Designing a nanobody against CbiX

The target is CbiX, a cobalamin biosynthesis protein from Nitrosomonadales, and the sequence may represent one domain of it. Its site spans two helical stretches, a strand and nearby loops.

Target sequence: MASAIILFAHGARDPEWARPFHGILARLQQILPDTPVMVAYLECVQPTLADAVTQLAEEGTTSITLIPMFLARGGHLKEDLPKRLDLIRQQHPELNFNISPAIGEVDAILQNLADWVYQEHQRNKKPA

Starting nanobody sequence: EVQLVESGGGLVQAGGSLRLSCVASGIIFRRSALAWYRQPPGNERDWVATILGKKATYADSVKGRFTVSRDNAKNTLYLQMNSLEPEDTATYYCWDNNNGIWGQGTLVTVSS

Predicted starting complex, target first:
């Protein structure tokens, strides 16, 4: 069974906006050198989620782990992603999609963010 | 490790054509979404075209005039620019979406 990972992010006109996701991709490739990993976007920037799925399917992928790279739930996650997934499933009925919670809904990630915020605050409290 | 090197820029008269190349090293070229951006003098960098696999997409301002393509055997991305206008004057950059890297750029000057 050939599996792949899609890091699904909002996108922005400036491609430098996506730098953190490239950092995550690089770290994943060190752990999973034989697993395809792609960053795909909701808007503004290519590739779209649909295009990334089509490319992976053409390369023989049968199972995709889709990671929504969003801290907060907004209209995009509540409305846009389900609609896009419905269309994609219709075009690729043989693909198995494993959609994770958005990163902002993952306890371990929230804990790491809180720890970092705490350390940053402590750094600002140190006497001059 | 990962490098993108553009070439093919230069001076060309309006209405002319030019072909840019971007040679990649150290990437899985066929899986990358590769793009061209351009930065006109004194302006921000603008998206021009993206290719993933065989699918190409273009900014409205260049549709019908520019064609992006790739040669996986040579790890090379191309931009064929036809019917050039002075407004196409810019430094052109290639971009690898998977690795988050830019090339150094190649200057295109279109004279009226």
């Amino acid at each position: 069974m050939a599996s792949a990972i899609i890091l699904f992010a909002h996108g922005a006109r400036d491609p430098e906006w996506a730098r953190p996701f490239h950092g995550i991709l690089a770290r994943l490739q060190q752990i999973l050198p034989d697993t395809p990993v792609m960053v795909a976007y909701l808007e503004c920037v290519q590739p779209t989620l649909a295009d990334a799925v089509t490319q992976l399917a053409e390369e023989g992928t049968t199972s995709i782990t889709l990671i929504p790279m969003f801290l907060a739930r907004g209209g995009h996650l509540k409305e846009d992603l389900p609609k896009r997934l419905d269309l994609i499933r219709q075009q690729h009925p043989e693909l198995n999609f494993n959609i994770s919670p958005a990163i902002g809904e993952v306890d371990a990630i929230l804990q790491n963010l809180a720890d970092w915020v705490y350390q940053e605050h402590q750094r600002n409290k140190k006497p001059a | 490790e990962v490098q993108l090197v553009e070439s093919g820029g230069g001076l060309v008269q309006a209405g002319g054509s030019l072909r840019l190349s971007c040679v990649a090293s150290g990437i899985i070229f066929r899986r990358s979404a590769l793009a061209w951006y351009r930065q006109p003098p004194g302006n921000e960098r603008d998206w021009v075209a993206t290719i993933l696999g065989k699918k190409a997409t273009y900014a409205d301002s260049v549709k019908g005039r520019f064609t992006v393509s790739r040669d996986n055997a040579k790890n090379t991305l191309y931009l064929q620019m036809n019917s050039l206008e002075p407004e196409d004057t810019a430094t052109y950059y290639c971009w690898d979406n998977n690795n988050g890297i830019w090339g150094q750029g190649t200057l295109v000057t279109v004279s009226s």

Every structure and every effect on binding here is a computer model's judgment, not a measurement. Residues are numbered sequentially along each chain, and all replacements are in the binder. Each trial is compared with the working design, the best so far, which is initially the starting nanobody.

1. If we introduce R31I, K55R and T57R, should we expect the binder to improve? Yes, improvement is expected. In CDR1, I31 trades a salt bridge to target E59 for packing, and binder R30 takes up that bridge. In CDR2, position 55 moves its salt bridge from target D51 to E58, while R57 pairs with D51. Fuller pairing with this acidic helix probably helps, and all three replacements enter the working design.

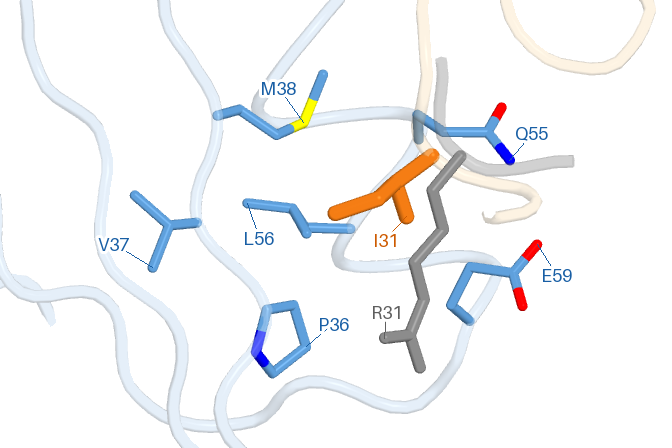
R31I near target P36 and E59, with the old side chain gray, the new one orange and target residues blue. Dashes in these pictures mark polar contacts in a single prediction; a bond that most other predictions lack is treated as absent in the text.

2. How do I31Y and G100Q alter recognition of the target? Predicted recognition worsens greatly. Y31 touches target M38 but leaves E59, where binder R30 also loses packing. In CDR3, Q100 adds contacts with target R19 and H22. The loosening around E59 may matter, but neither replacement is isolated.

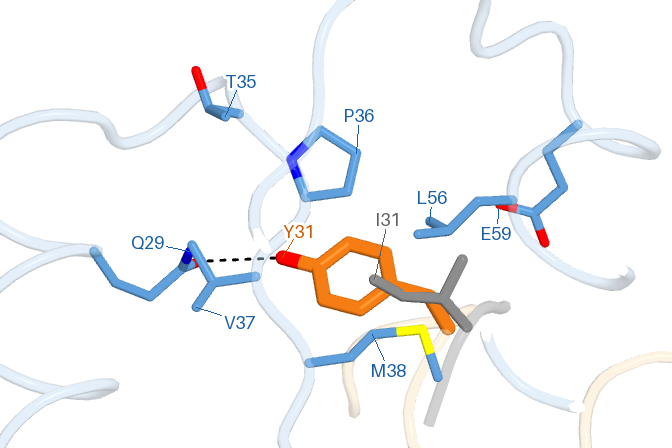
I31Y near target P36, M38 and E59.

3. If A33W, R55L and R57L were the only differences, would binding remain the same? No, it is predicted to fall sharply, with no reliable pose. Leucines cannot form the salt bridges to target E58 and D51, and tryptophan may crowd target P47, where the small CDR1 alanine sits.

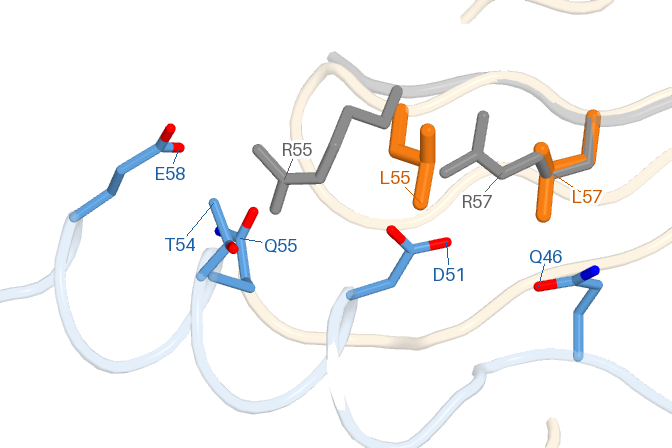
R55L and R57L laid onto the working design's pose, near target D51 and E58.

4. If we swap in L52R and R57N, does the binder hold on differently? Yes, its modelled hold is far weaker, and its position uncertain. L52 in CDR2 normally nestles against target M38, P47, D51 and Q55, a partly hydrophobic patch that may resist a charge. Asparagine also cannot replace R57's salt bridge.

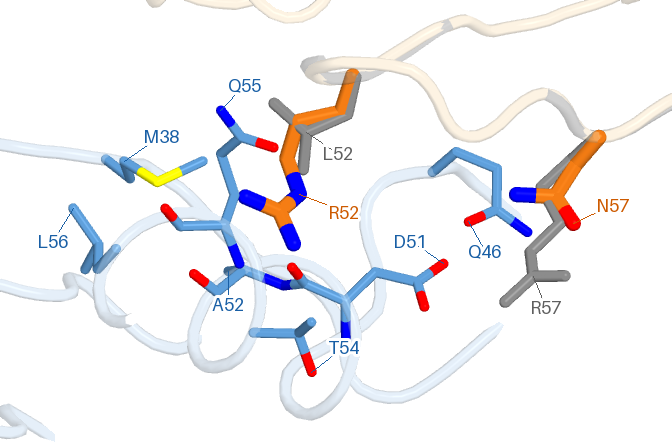
L52R and R57N laid onto the working design's pose, near target M38, D51 and Q55.

5. Is the R30G, A33F, W95Q variant predicted to bind more strongly? No, it appears much weaker, and the model cannot place it confidently. It removes the charge facing target E59, adds bulk beside P47 and takes away the CDR3 ring lying against target P15 and H22. Any of these could contribute.

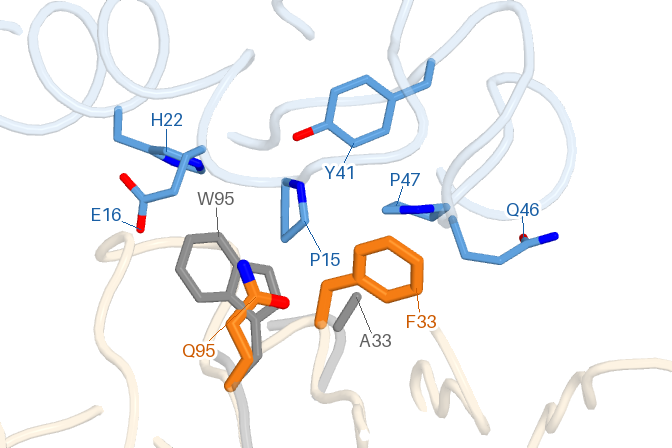
A33F and W95Q laid onto the working design's pose, near target P15, H22 and P47.

6. Should we expect R30K, I31F and G100E to improve the binder? No, expect a decline. K30 keeps the salt bridge to target E59 but not the packing, F31 touches more of the target, and E100 pairs with target R19. Binder L52 loses target D51, but the contacts give no clear explanation.

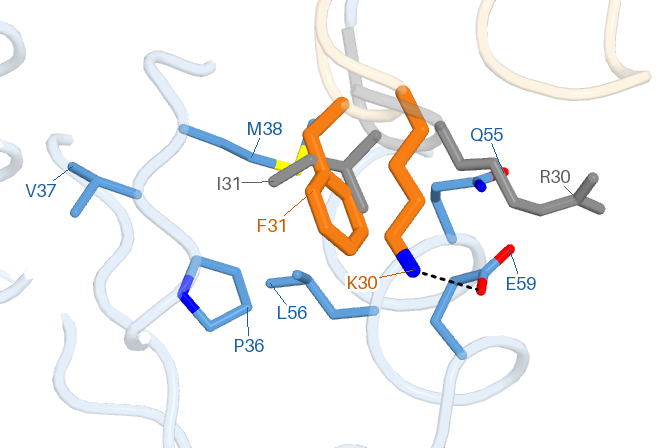
I31F and R30K near target P36, M38 and E59.

7. How do A33Y, L52M and G53Y affect recognition? It is predicted to worsen greatly, and no dependable pose emerges. Large rings replace small residues beside target P47 and Q55, while methionine replaces the well-packed leucine. Crowding is a plausible cause.

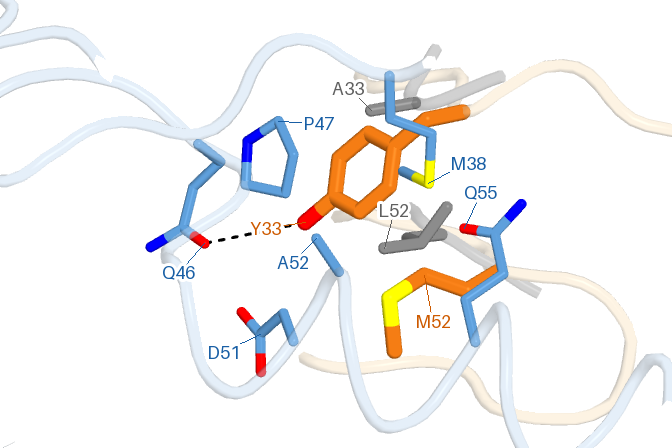
L52M and A33Y near target M38, P47 and Q55.

8. With I31Y, L52F and R55I, would binding stay the same? No, it is predicted to decrease. Y31 keeps target P36 but leaves E59, and F52 exchanges target D51 for A52. I55 rests against the helix but cannot pair with target E58, a loss that hydrophobic contact may not repay.

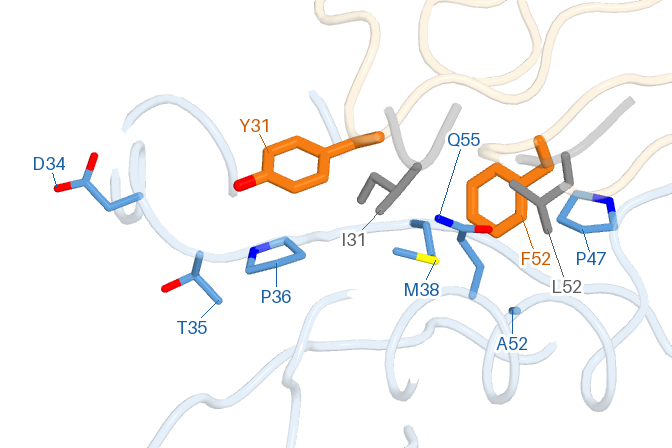
L52F and I31Y near target P36, M38, P47 and A52.

9. Does swapping in R30M, I31L and W95N change the binder's hold? Yes, the computed hold weakens. L31 additionally reaches target M38 and L56, but neither M30 nor N95 keeps steady contact. Losing the bridge to target E59 and the ring against P15 probably outweighs that gain.

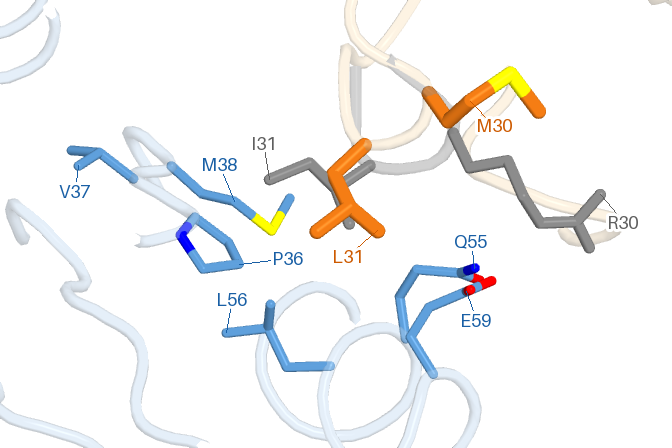
I31L and R30M near target M38, L56 and E59.

10. Is the T50V, G53K, N98G variant predicted to bind more strongly? No, it appears far weaker and sits differently. Position 50 in CDR2 shifts from target Q46 to Q55, and K53 makes a backbone hydrogen bond with target E59. G98 in CDR3 loses asparagine's packing on target L25 and its bond to V37. The changed pose makes blame hard to assign.

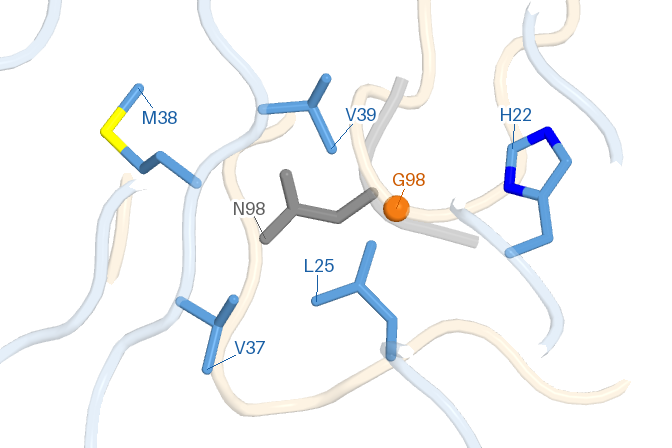
N98G near target H22, L25 and V37.

11. If we introduce R30H and N97M, should the binder improve? No, expect a steep decline. H30 still touches target E59 but makes no salt bridge. M97 in CDR3 packs against target Q46, giving up asparagine's hydrogen bonds to Y41 and the V39 backbone. Both positions may need their polar pairing.

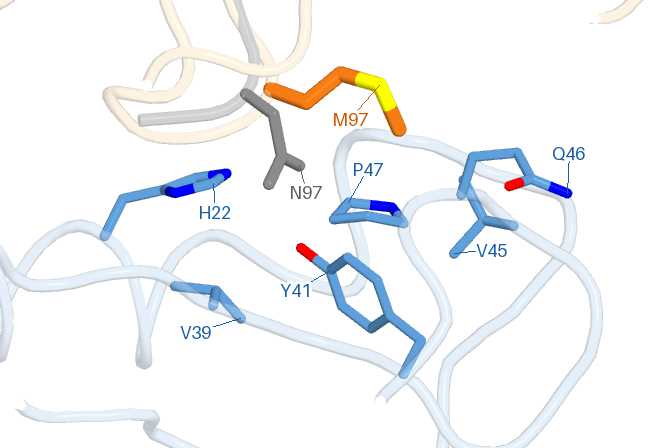
N97M near target V39, Y41 and Q46.

12. How do L52M and R55D change recognition? Modelled recognition becomes much poorer. M52 loses target M38 and Q55. D55 abandons the salt bridge to target E58 and brings a negative charge close to target D51, probably causing repulsion.

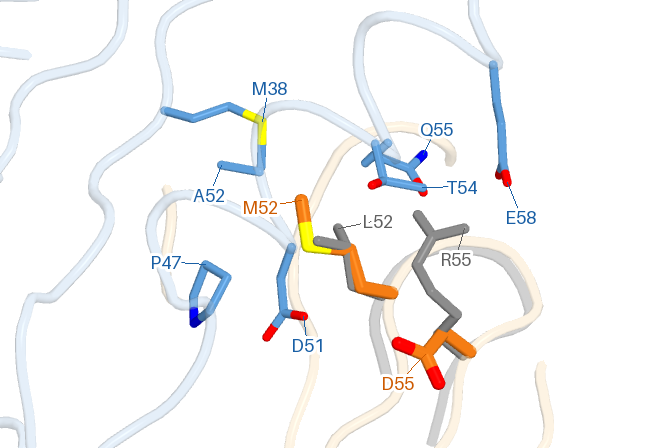
L52M and R55D near target M38, D51 and E58.

13. If only G53T and R55N differed, would binding be unchanged? No, a large drop is predicted. T53 gains hydrogen bonds with target Q55 and E59, but the short, neutral N55 only grazes T54 and E58. The new bonds apparently cannot replace arginine's reach and charge.

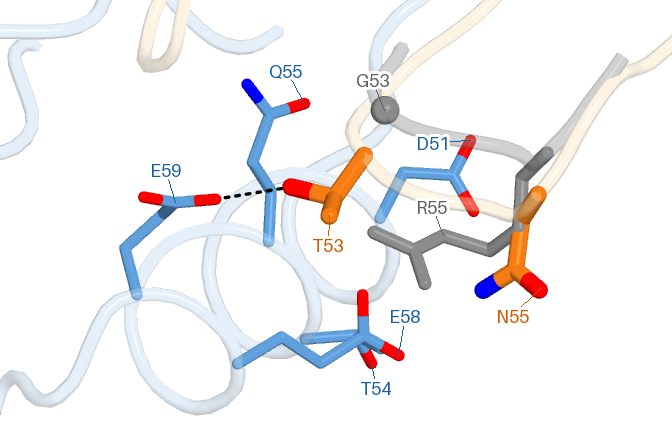
R55N and G53T near target Q55, E58 and E59.

14. With R55H and W95L swapped in, does the binder hold on differently? Yes, it is predicted to lose some hold. H55 has no steady contact, L95 keeps target P15 but leaves H22, and binder N97 loses its bond to target Y41. Both smaller side chains may fall short of their partners.

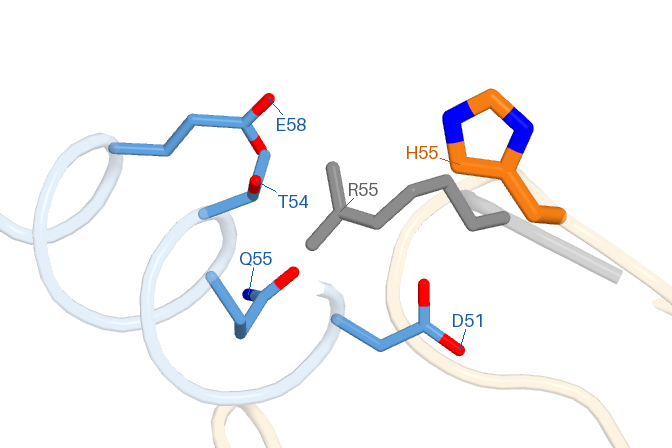
R55H near target T54, Q55 and E58.

15. Is the I31H, A33V, R55H variant predicted to bind more strongly? No, it appears much weaker. H31 adds target M38, and V33 still touches P47. H55 hydrogen-bonds to target E58 but forms no salt bridge, and binder R30 loses packing on E59. A looser grip on the acidic helix may contribute.

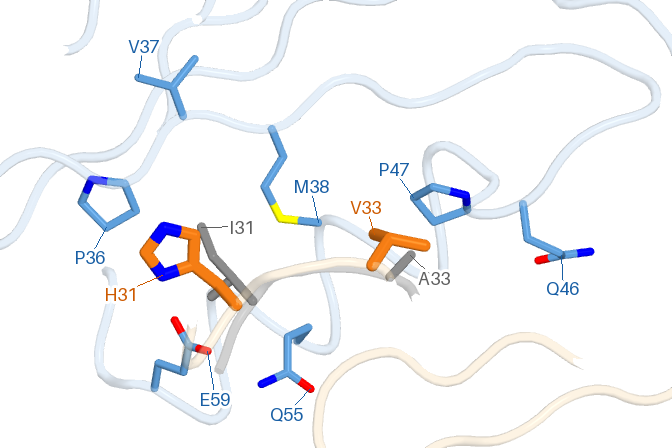
I31H and A33V near target P36, M38 and P47.

16. Should I31M, R55N and N97F bring an improvement? No, expect a large decline. M31 leaves target P36 for L56, and N55 merely brushes D51. F97 packs against target V45 instead of bonding to Y41, again suggesting that position 97 suits a small polar group.

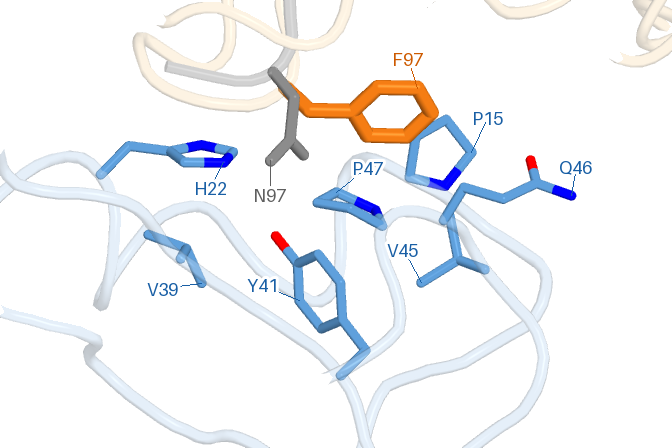
N97F near target H22, Y41 and V45.

17. How do N97D, N98Y and G100Q alter recognition? Predicted recognition improves, and all three join the working design. D97 loses the bond to target V39 but keeps Y41 and adds a hydrogen bond to H22. Y98 stays against target L25, while Q100 engages R19 and H22, where glycine made little contact. Richer bonding around H22 may help, though G100Q also appeared in the much poorer trial 2.

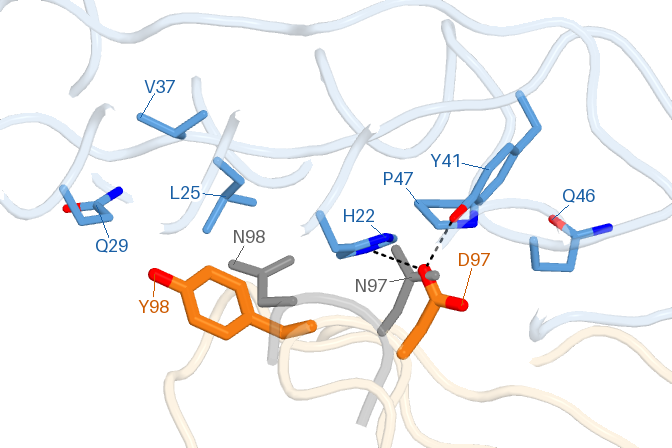
N97D and N98Y near target H22, L25 and Y41.

18. If F29S and Y98H were the only differences, would binding remain the same? No, it is predicted to increase, and both are carried forward. Position 29 in CDR1 has no steady target contact before or after, and H98 touches target L25 as tyrosine did. Binder framework residue W47 regains contact with target Q46, but the contacts otherwise leave the gain unexplained.

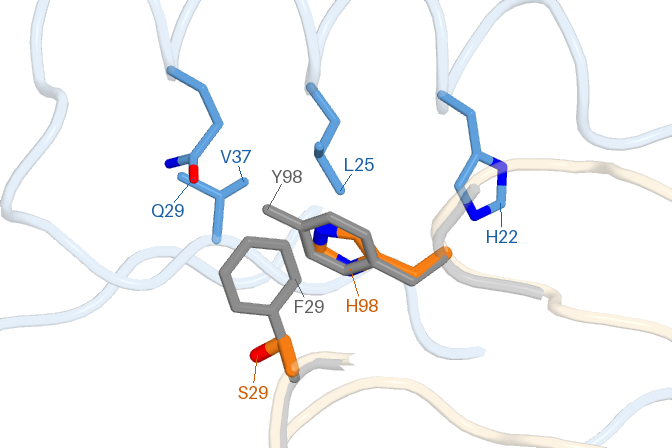
Y98H and F29S, with target H22, L25 and V37.

19. If we swap in I31V, L52I and Q100Y, does the hold change? Yes, it is modelled as far weaker. V31 leaves target P36, and I52 loses M38 and D51. Y100 bonds to the target backbone at P15, E16 and R19 but drops the hydrogen bond to H22. Poorer packing at positions 31 and 52 may outweigh its new contacts.

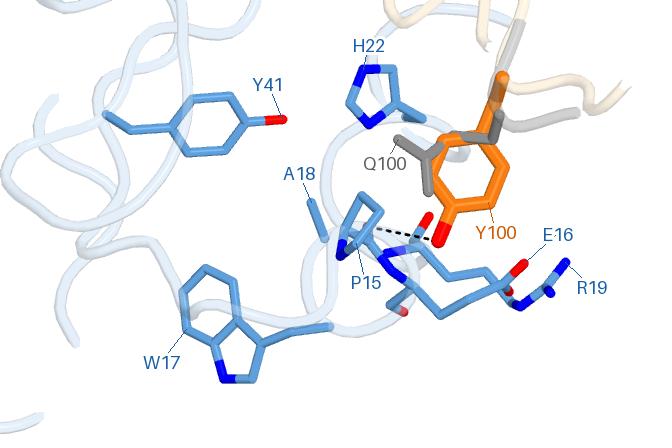
Q100Y near target P15, E16, R19 and H22.

The best design comes from trial 18, with a confidently modelled interface and predicted binding far better than the start. It carries F29S, R31I, K55R, T57R, N97D, N98H and G100Q.

Final nanobody sequence: EVQLVESGGGLVQAGGSLRLSCVASGIISRISALAWYRQPPGNERDWVATILGKRARYADSVKGRFTVSRDNAKNTLYLQMNSLEPEDTATYYCWDDHNQIWGQGTLVTVSS

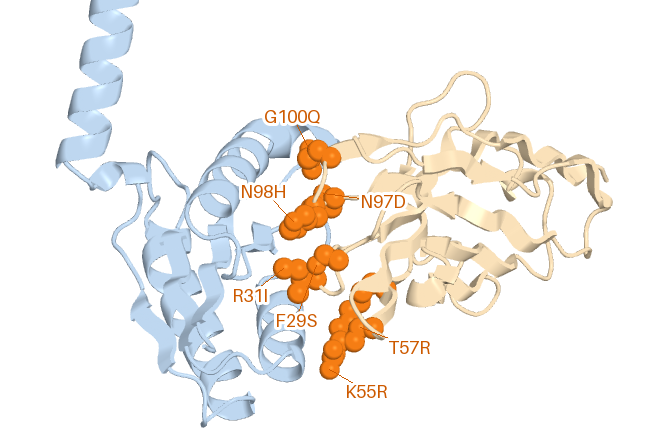
The final complex, with the target pale blue, the binder pale orange and side chains that differ from the start as orange spheres.

Because replacements always came in groups, each position's preference is an inference. The predictions favor arginines at binder positions 30, 55 and 57, facing target E59, E58 and D51. They favor fitted hydrophobic packing around target P36, M38 and P47, supplied by binder I31, A33 and L52.

Across the site, they favor binder W95 against target P15, alongside framework Y37 and W102. Small, polar D97 suits target Y41 and H22, Q100 suits R19 and H22, and H98 covers L25.

The predictions argue against bulky rings at binder position 33, replacing L52 or G53, shrinking W95, hydrophobic residues at 97, and neutral or negative replacements for the arginines facing the acidic helix. Extra contacts alone do not reliably improve predicted binding.